Reading the interface between a minibinder and phosphoribosylanthranilate isomerase

The target is phosphoribosylanthranilate isomerase from Lactobacillales, or possibly one domain of it: MNEHLHKEFLKIVSEMNKLNIIPLLLGSFGLEKVTNKSWQASDIDIYLIDEEVLNNQYEDIQKILIDRNYVKSLDSYRTYVKDNVEVEYKSFFEFQKFVKIDKEKLNLIRKEGVQYYLPTLEQFIEIYSSSVRDPKRKGKKQKDAKKLKYLKEM

The starting design is a minibinder of 87 residues: SLLELIERAERRDDPAEVYADLKAISAELQRLGDLAKIVVNRLLGAVFNDRGPDEPYGPAAIEGRHEEVRRYLREAREEYERRLAAQ

The site centres on a target loop running from Asn69 to Arg78, flanked by helical residues such as Tyr58, Gln62 and Ile66 and by the strand residues Tyr80 and Val81. The binder meets it with its second and third helices and the loop that follows them. Every structure and binding outcome described here is computed, and none is measured.

Each mutant is made from, and compared with, the best design up to that point, called the parent sequence.

What happens when L44E puts an acid in the binder's third helix? Predicted binding is reduced. Leu44 rests against the target's Lys72, and with glutamate the model cannot place the binder reliably. An acid beside a lysine looks attractive, but lysine also has a long hydrocarbon stem, which leucine may suit better.

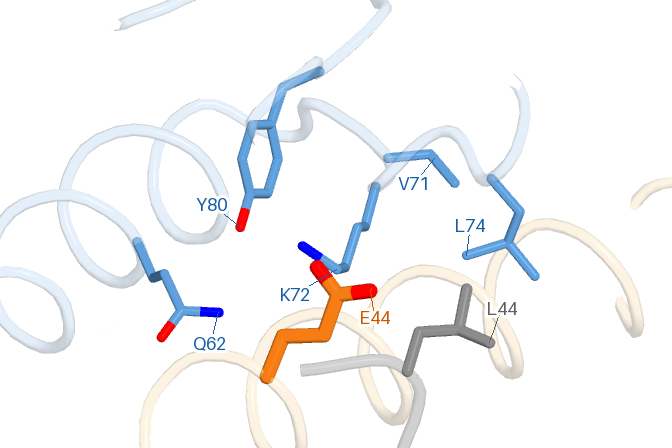
L44E on the parent's pose, with the old side chain gray, the new one orange and target residues, including Lys72 and Leu74, blue. Each close-up shows one of several predicted models, with close polar atoms joined by dashes; only those that persist from model to model count as bonds in the text.

How does G45Y, one position along, fare? It is predicted to be beneficial and joins the parent sequence. Gly45 only grazes the target's Gln62 and Lys72, whereas tyrosine lies against both and reaches Ile66. Filling that space probably outweighs the loss of packing between the binder's Asp34 and the target's Asn69.

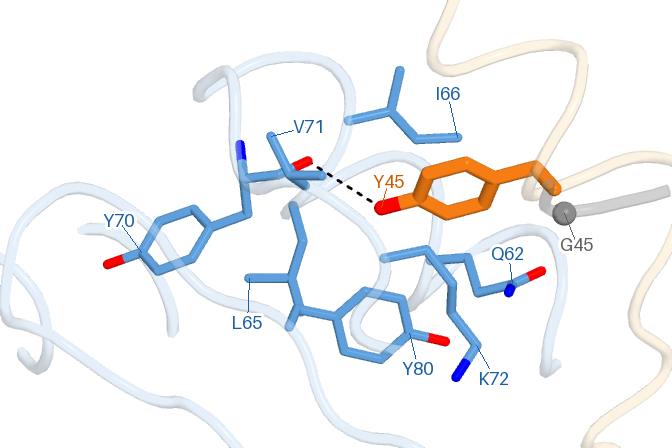
G45Y among target residues Gln62, Ile66 and Lys72.

What if Y45D then exchanges that ring for a short acid? The mutant ranks worse, so Tyr45 stays. Aspartate makes a hydrogen bond to the target's Gln62 but gives up the ring's broader packing, which seems a poor trade here. The binder's Gly52 also loses its backbone hydrogen bond to the target's Tyr77, although other contacts form.

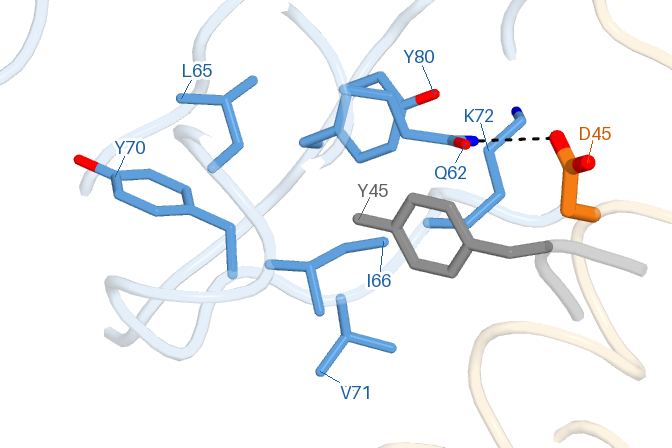
Y45D with the target's Gln62, Ile66 and Lys72.

Does K23F/L44E/Y45I help or hurt? It brings a large predicted loss, with no dependable bound arrangement. The changes remove the salt bridge from the binder's Lys23 to the target's Asp75, take away the Tyr45 ring and repeat the unfavorable L44E. Their shares of the loss cannot be separated.

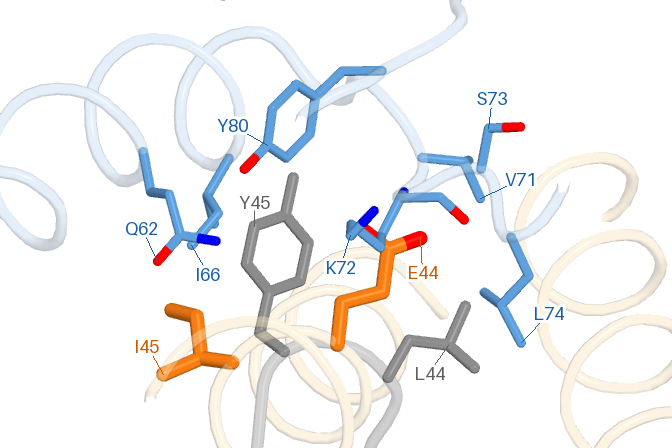
Y45I and L44E on the parent's pose, near target Gln62, Ile66 and Lys72.

What does F48R do in the binder's loop? It is predicted to be strongly deleterious, and the binder's placement becomes uncertain. Phe48 lies against the target's Lys72 and Leu74. Arginine probably covers the leucine less well while bringing a positive charge close to the lysine.

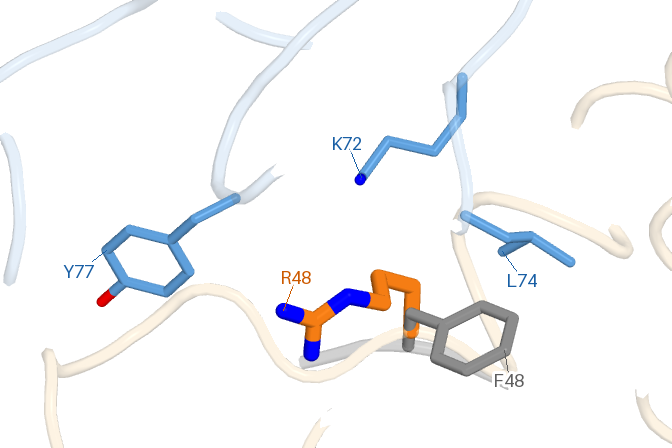
F48R beside the target's Lys72, Leu74 and Tyr77.

And R51W, further along that loop? Predicted binding is improved, and the change is carried forward. Arg51 touches the target's Tyr58 and hydrogen bonds through its backbone to the target's Arg78, yet tryptophan has no consistent target contact in this mutant. The contacts do not explain the gain.

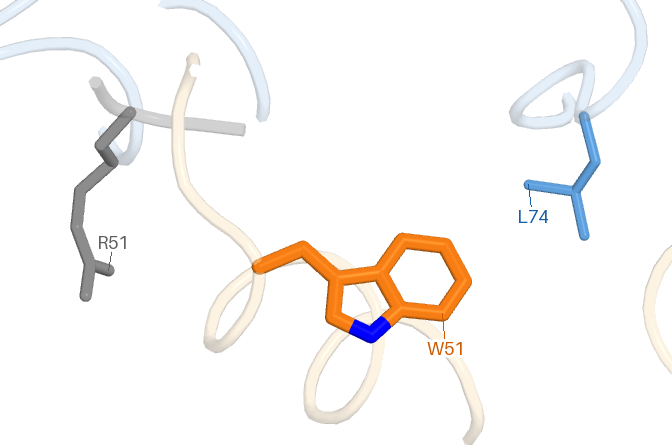
R51W and target Leu74, with the old binder laid onto the new pose.

Where does D34R/N49G/W51R rank? It falls far below the parent sequence, and no trustworthy complex emerges. In the parent, the binder's Asp34 and Asn49 only brush the target's Asn69 and Gln62, respectively, so little direct contact is at stake. W51R undoes the previous gain, but this mutant cannot apportion the damage.

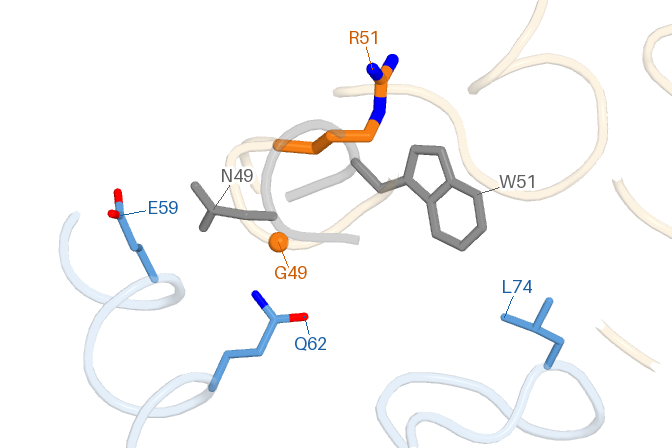
W51R and N49G on the parent's pose, with target Glu59, Gln62 and Leu74.

What about D34R alone? Predicted binding is greatly reduced. Aspartate and arginine both make only slight contact with the target's Asn69, and the binder even adds packing elsewhere through Tyr19, Leu44 and Tyr57. Nothing in these contacts accounts for the loss.

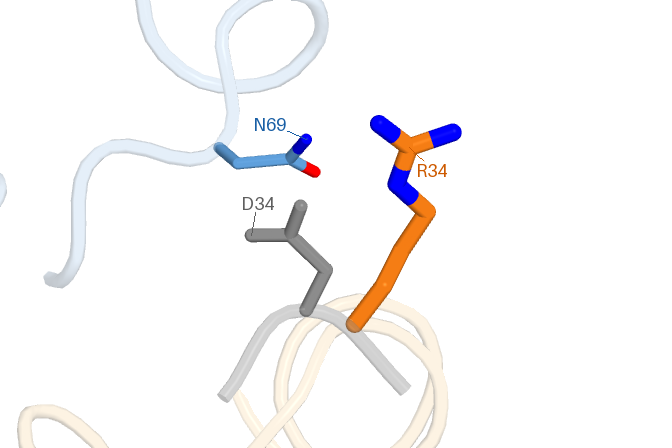
D34R next to the target's Asn69.

How does N49G do by itself? This mutant is far less likely to bind, by the model, which finds no convincing way to dock it. Since Asn49 hardly reaches the target's Gln62, the cause may lie within the binder: glycine allows more backbone freedom and could loosen the loop that carries Phe48 and Asp50.

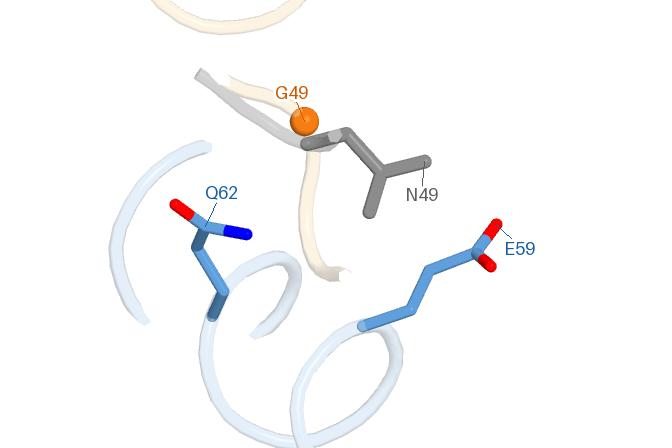
N49G on the parent's pose, near target Glu59 and Gln62.

What comes of the pair L29A/D34R? The result is a large predicted loss. Alanine keeps leucine's contact with the target's Val71, and Arg34 forms a salt bridge to the target's Asp67, with hydrogen bonds to that residue's backbone and to Asn69. The binder's Tyr45, however, leaves the target's Ile66. Attractive new polar contacts do not guarantee a better rank.

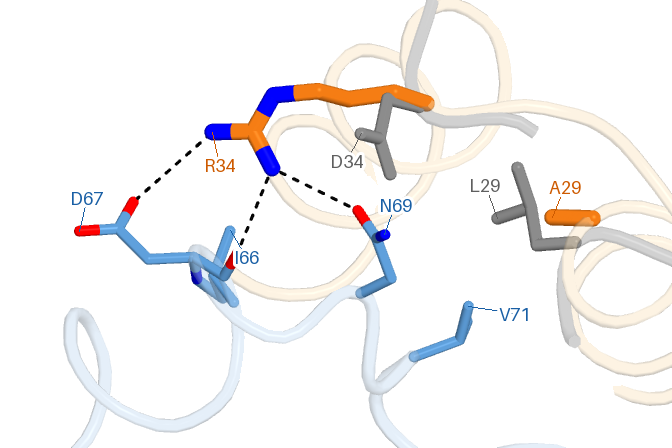
D34R and L29A with target Asp67, Asn69 and Val71, the old binder laid onto the new pose.

Is Y45D/N49G/W51R a step up or down? It ranks far worse, and its binding mode is unresolved. The mutant removes the ring that meets the target's Gln62 and Ile66, puts glycine in the binder's loop and gives up Trp51. Earlier single changes argue against all three, so the parent sequence still carries just G45Y and R51W.

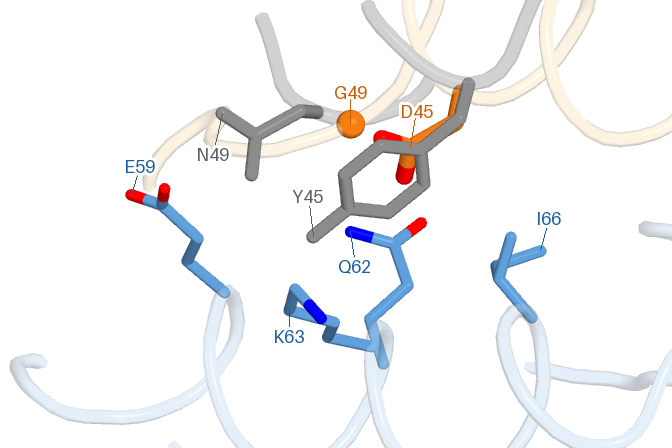
Y45D and N49G on the parent's pose, near target Glu59, Gln62 and Ile66.

What does the model make of L29A/D34R/Y45D? The combination is predicted to be beneficial and becomes the parent sequence. Ala29 has little contact with the target's Val71, Arg34 hydrogen bonds to the target's Asn69 and Asp67 backbone, and Asp45 trades tyrosine's packing for a salt bridge to the target's Lys72.

Only Y45D separates this mutant from L29A/D34R, so it makes the difference in this setting. The salt bridge is a plausible reason, because Asp45 lacks it in the earlier single mutant that ranks worse. The value of a side chain can depend on the rest of the binder.

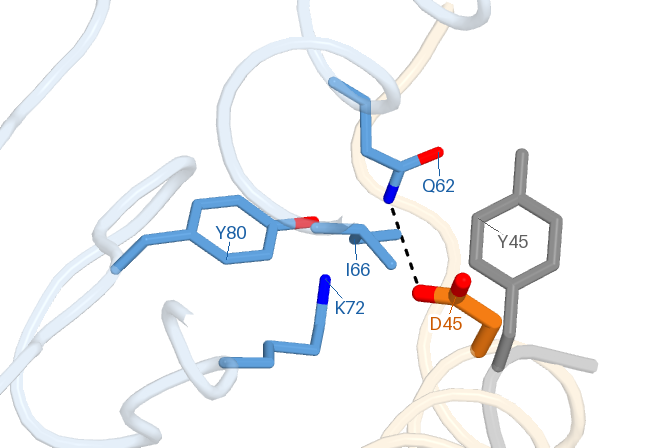
Y45D with target Gln62, Ile66 and Lys72, the old binder laid onto the new pose.

What follows from A29S/D50Q/G52W? Predicted binding drops sharply, leaving no reliable picture of the complex. In the parent, the binder's Asp50 forms a salt bridge with the target's Lys72 and backbone hydrogen bonds to its Tyr77 and Arg78. Losing that charge may hurt, as may forcing tryptophan into a glycine position, but no change is isolated here.

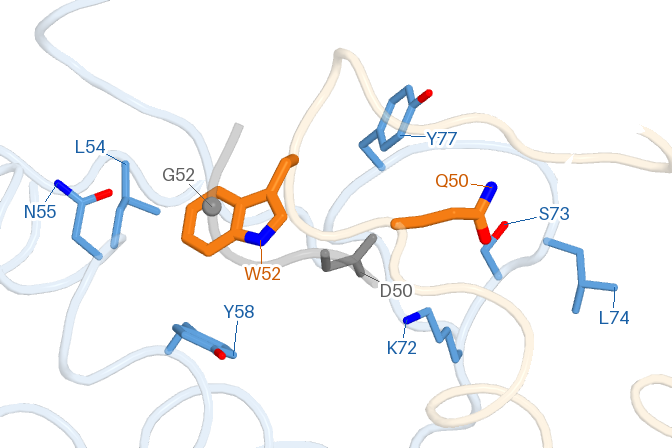
D50Q and G52W near the target's Tyr58, Lys72 and Tyr77.

How does F48A/Y57W, which removes one ring and enlarges another, compare? It ranks far worse. Ala48 keeps only a trace of phenylalanine's contact with the target's Leu74. Trp57 still covers the target's Leu74, Ser76 and Tyr77, but lacks tyrosine's hydrogen bond and packing with Lys72. Either loss could contribute.

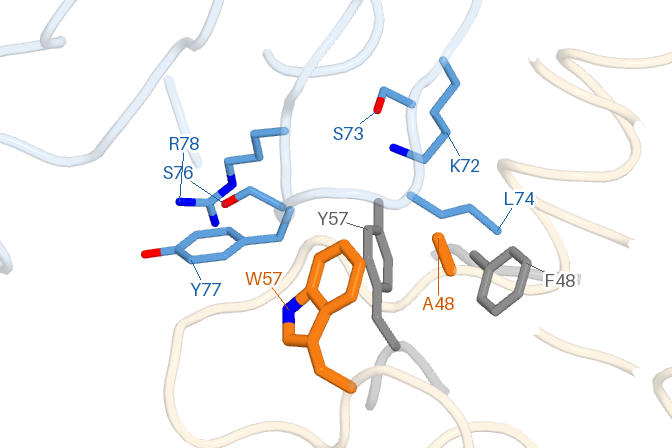
Y57W and F48A around target Lys72, Leu74, Ser76 and Tyr77.

What is the effect of L44F/D50T? The pair is predicted to be strongly deleterious. Phe44 extends leucine's contact with the target's Lys72 to Leu74. Thr50 hydrogen bonds to the target's Gln62, but loses aspartate's salt bridge to Lys72 and backbone bonds to Tyr77 and Arg78. That missing network is the likelier cause, though the two changes are not separated.

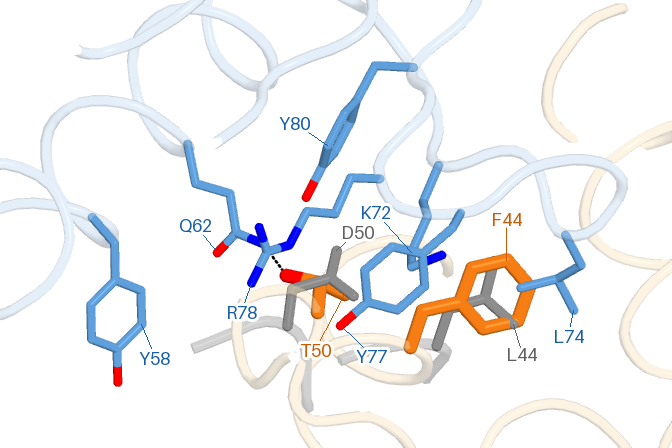
D50T and L44F with the target's Gln62, Lys72, Leu74 and Arg78.

Which way does L22Y/N49R move the design? It gives a predicted gain, and both changes enter the parent sequence. Old and new side chains alike only skim the target, at Leu74 for binder position 22 and around Tyr77 for position 49. The benefit may be indirect: the binder's Leu44 now meets the target's Leu74, the Phe48 backbone bonds to target Lys72, and Asp50 bonds to target Tyr80. Neither change can take the credit alone.

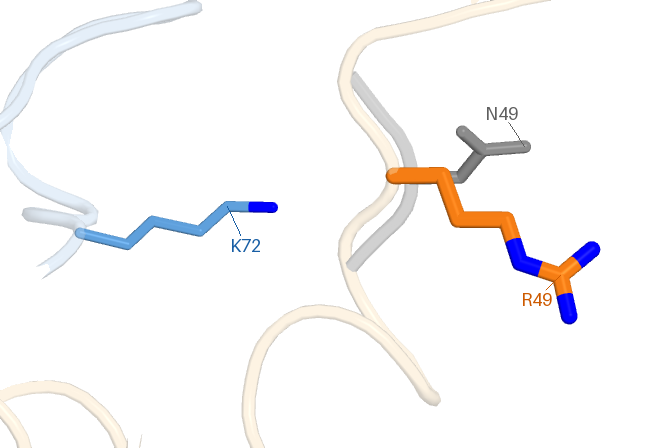
N49R beside the target's Lys72.

What does D50Q do on its own? Predicted binding is reduced, and Asp50 stays. Glutamine touches the target's Tyr77 and bonds to the backbone of its Arg78, but gives up the salt bridge to Lys72 and the hydrogen bonds to Tyr58 and Tyr80. Together with the threonine mutant, this suggests that the site prefers a short, charged side chain to a neutral polar one.

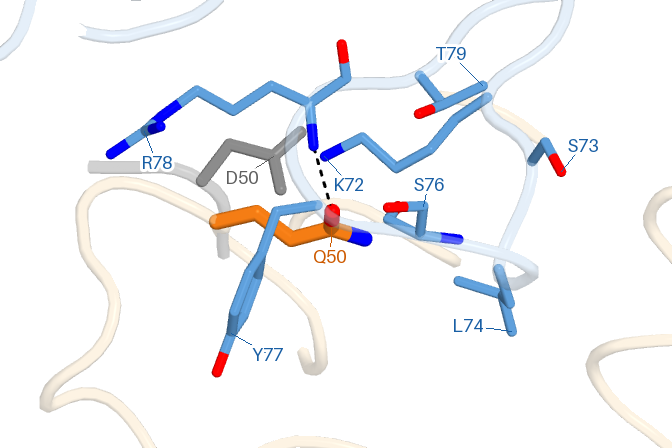
D50Q among target residues Lys72, Tyr77 and Arg78.

How does Q30F/K37N/W51R turn out? It is far less likely to bind, by the model, and cannot be positioned with any certainty. In the parent, the binder's Gln30 and Lys37 both rest on the target's Val71, also reaching its Val81 and Asn69, respectively, while Trp51 now lies against the target's Tyr58. All three side chains change together, so the blame cannot be assigned.

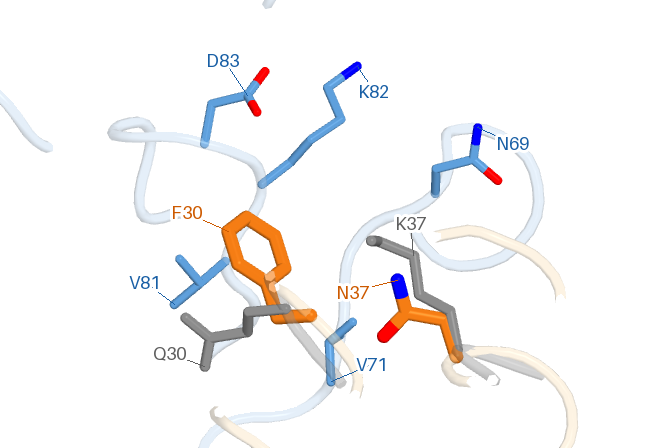
Q30F and K37N on the parent's pose, near target Asn69, Val71 and Val81.

The best design of the series carries L22Y/L29A/D34R/G45D/N49R/R51W. It ranks far better than the start, and its interface is predicted with confidence. Its sequence is: SLLELIERAERRDDPAEVYADYKAISAEAQRLGRLAKIVVNRLLDAVFRDWGPDEPYGPAAIEGRHEEVRRYLREAREEYERRLAAQ

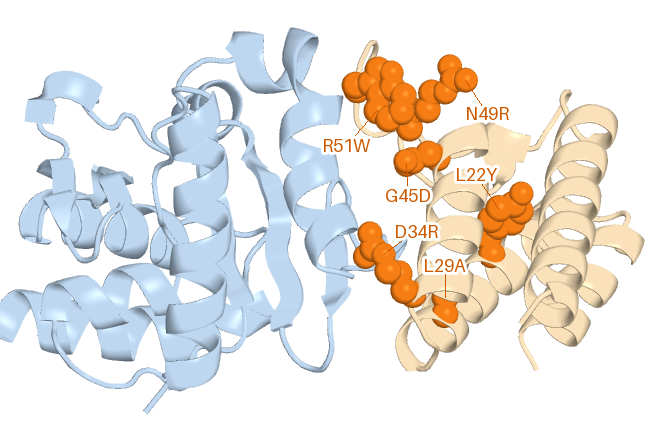
The whole final complex, with the target pale blue, the binder pale orange and side chains that differ from the start as orange spheres.

The predictions favor a binder that surrounds the target's Lys72 and covers its Leu74. Aspartates at binder positions 45 and 50 pair with the lysine's charge, and Asp50 also links to the target's Tyr58, Tyr77, Arg78 and Tyr80. Beside them, the binder's Leu44, Phe48 and Tyr57 supply nonpolar and aromatic surface. Asp45 is favored in the company of Ala29, Arg34 and Trp51, while tyrosine ranks better there when those three are absent.

Along its helices, the best design keeps Tyr19, Ser26 and Asn41 for hydrogen bonds to the target loop's backbone, Lys23 for a salt bridge to the target's Asp75, and Gln30 and Lys37 against the target's Val71, though none of these is varied alone. The predictions also favor Trp51 and the pair Tyr22 and Arg49 in the binder, despite their limited contact.

By the model, the binder should avoid glutamate at 44, arginine at 48, glycine at 49 and glutamine at 50, as well as Arg34 while position 45 is still tyrosine. Mutants that put alanine at 48, threonine at 50 or tryptophan at 57 also rank poorly, although each carries a second change.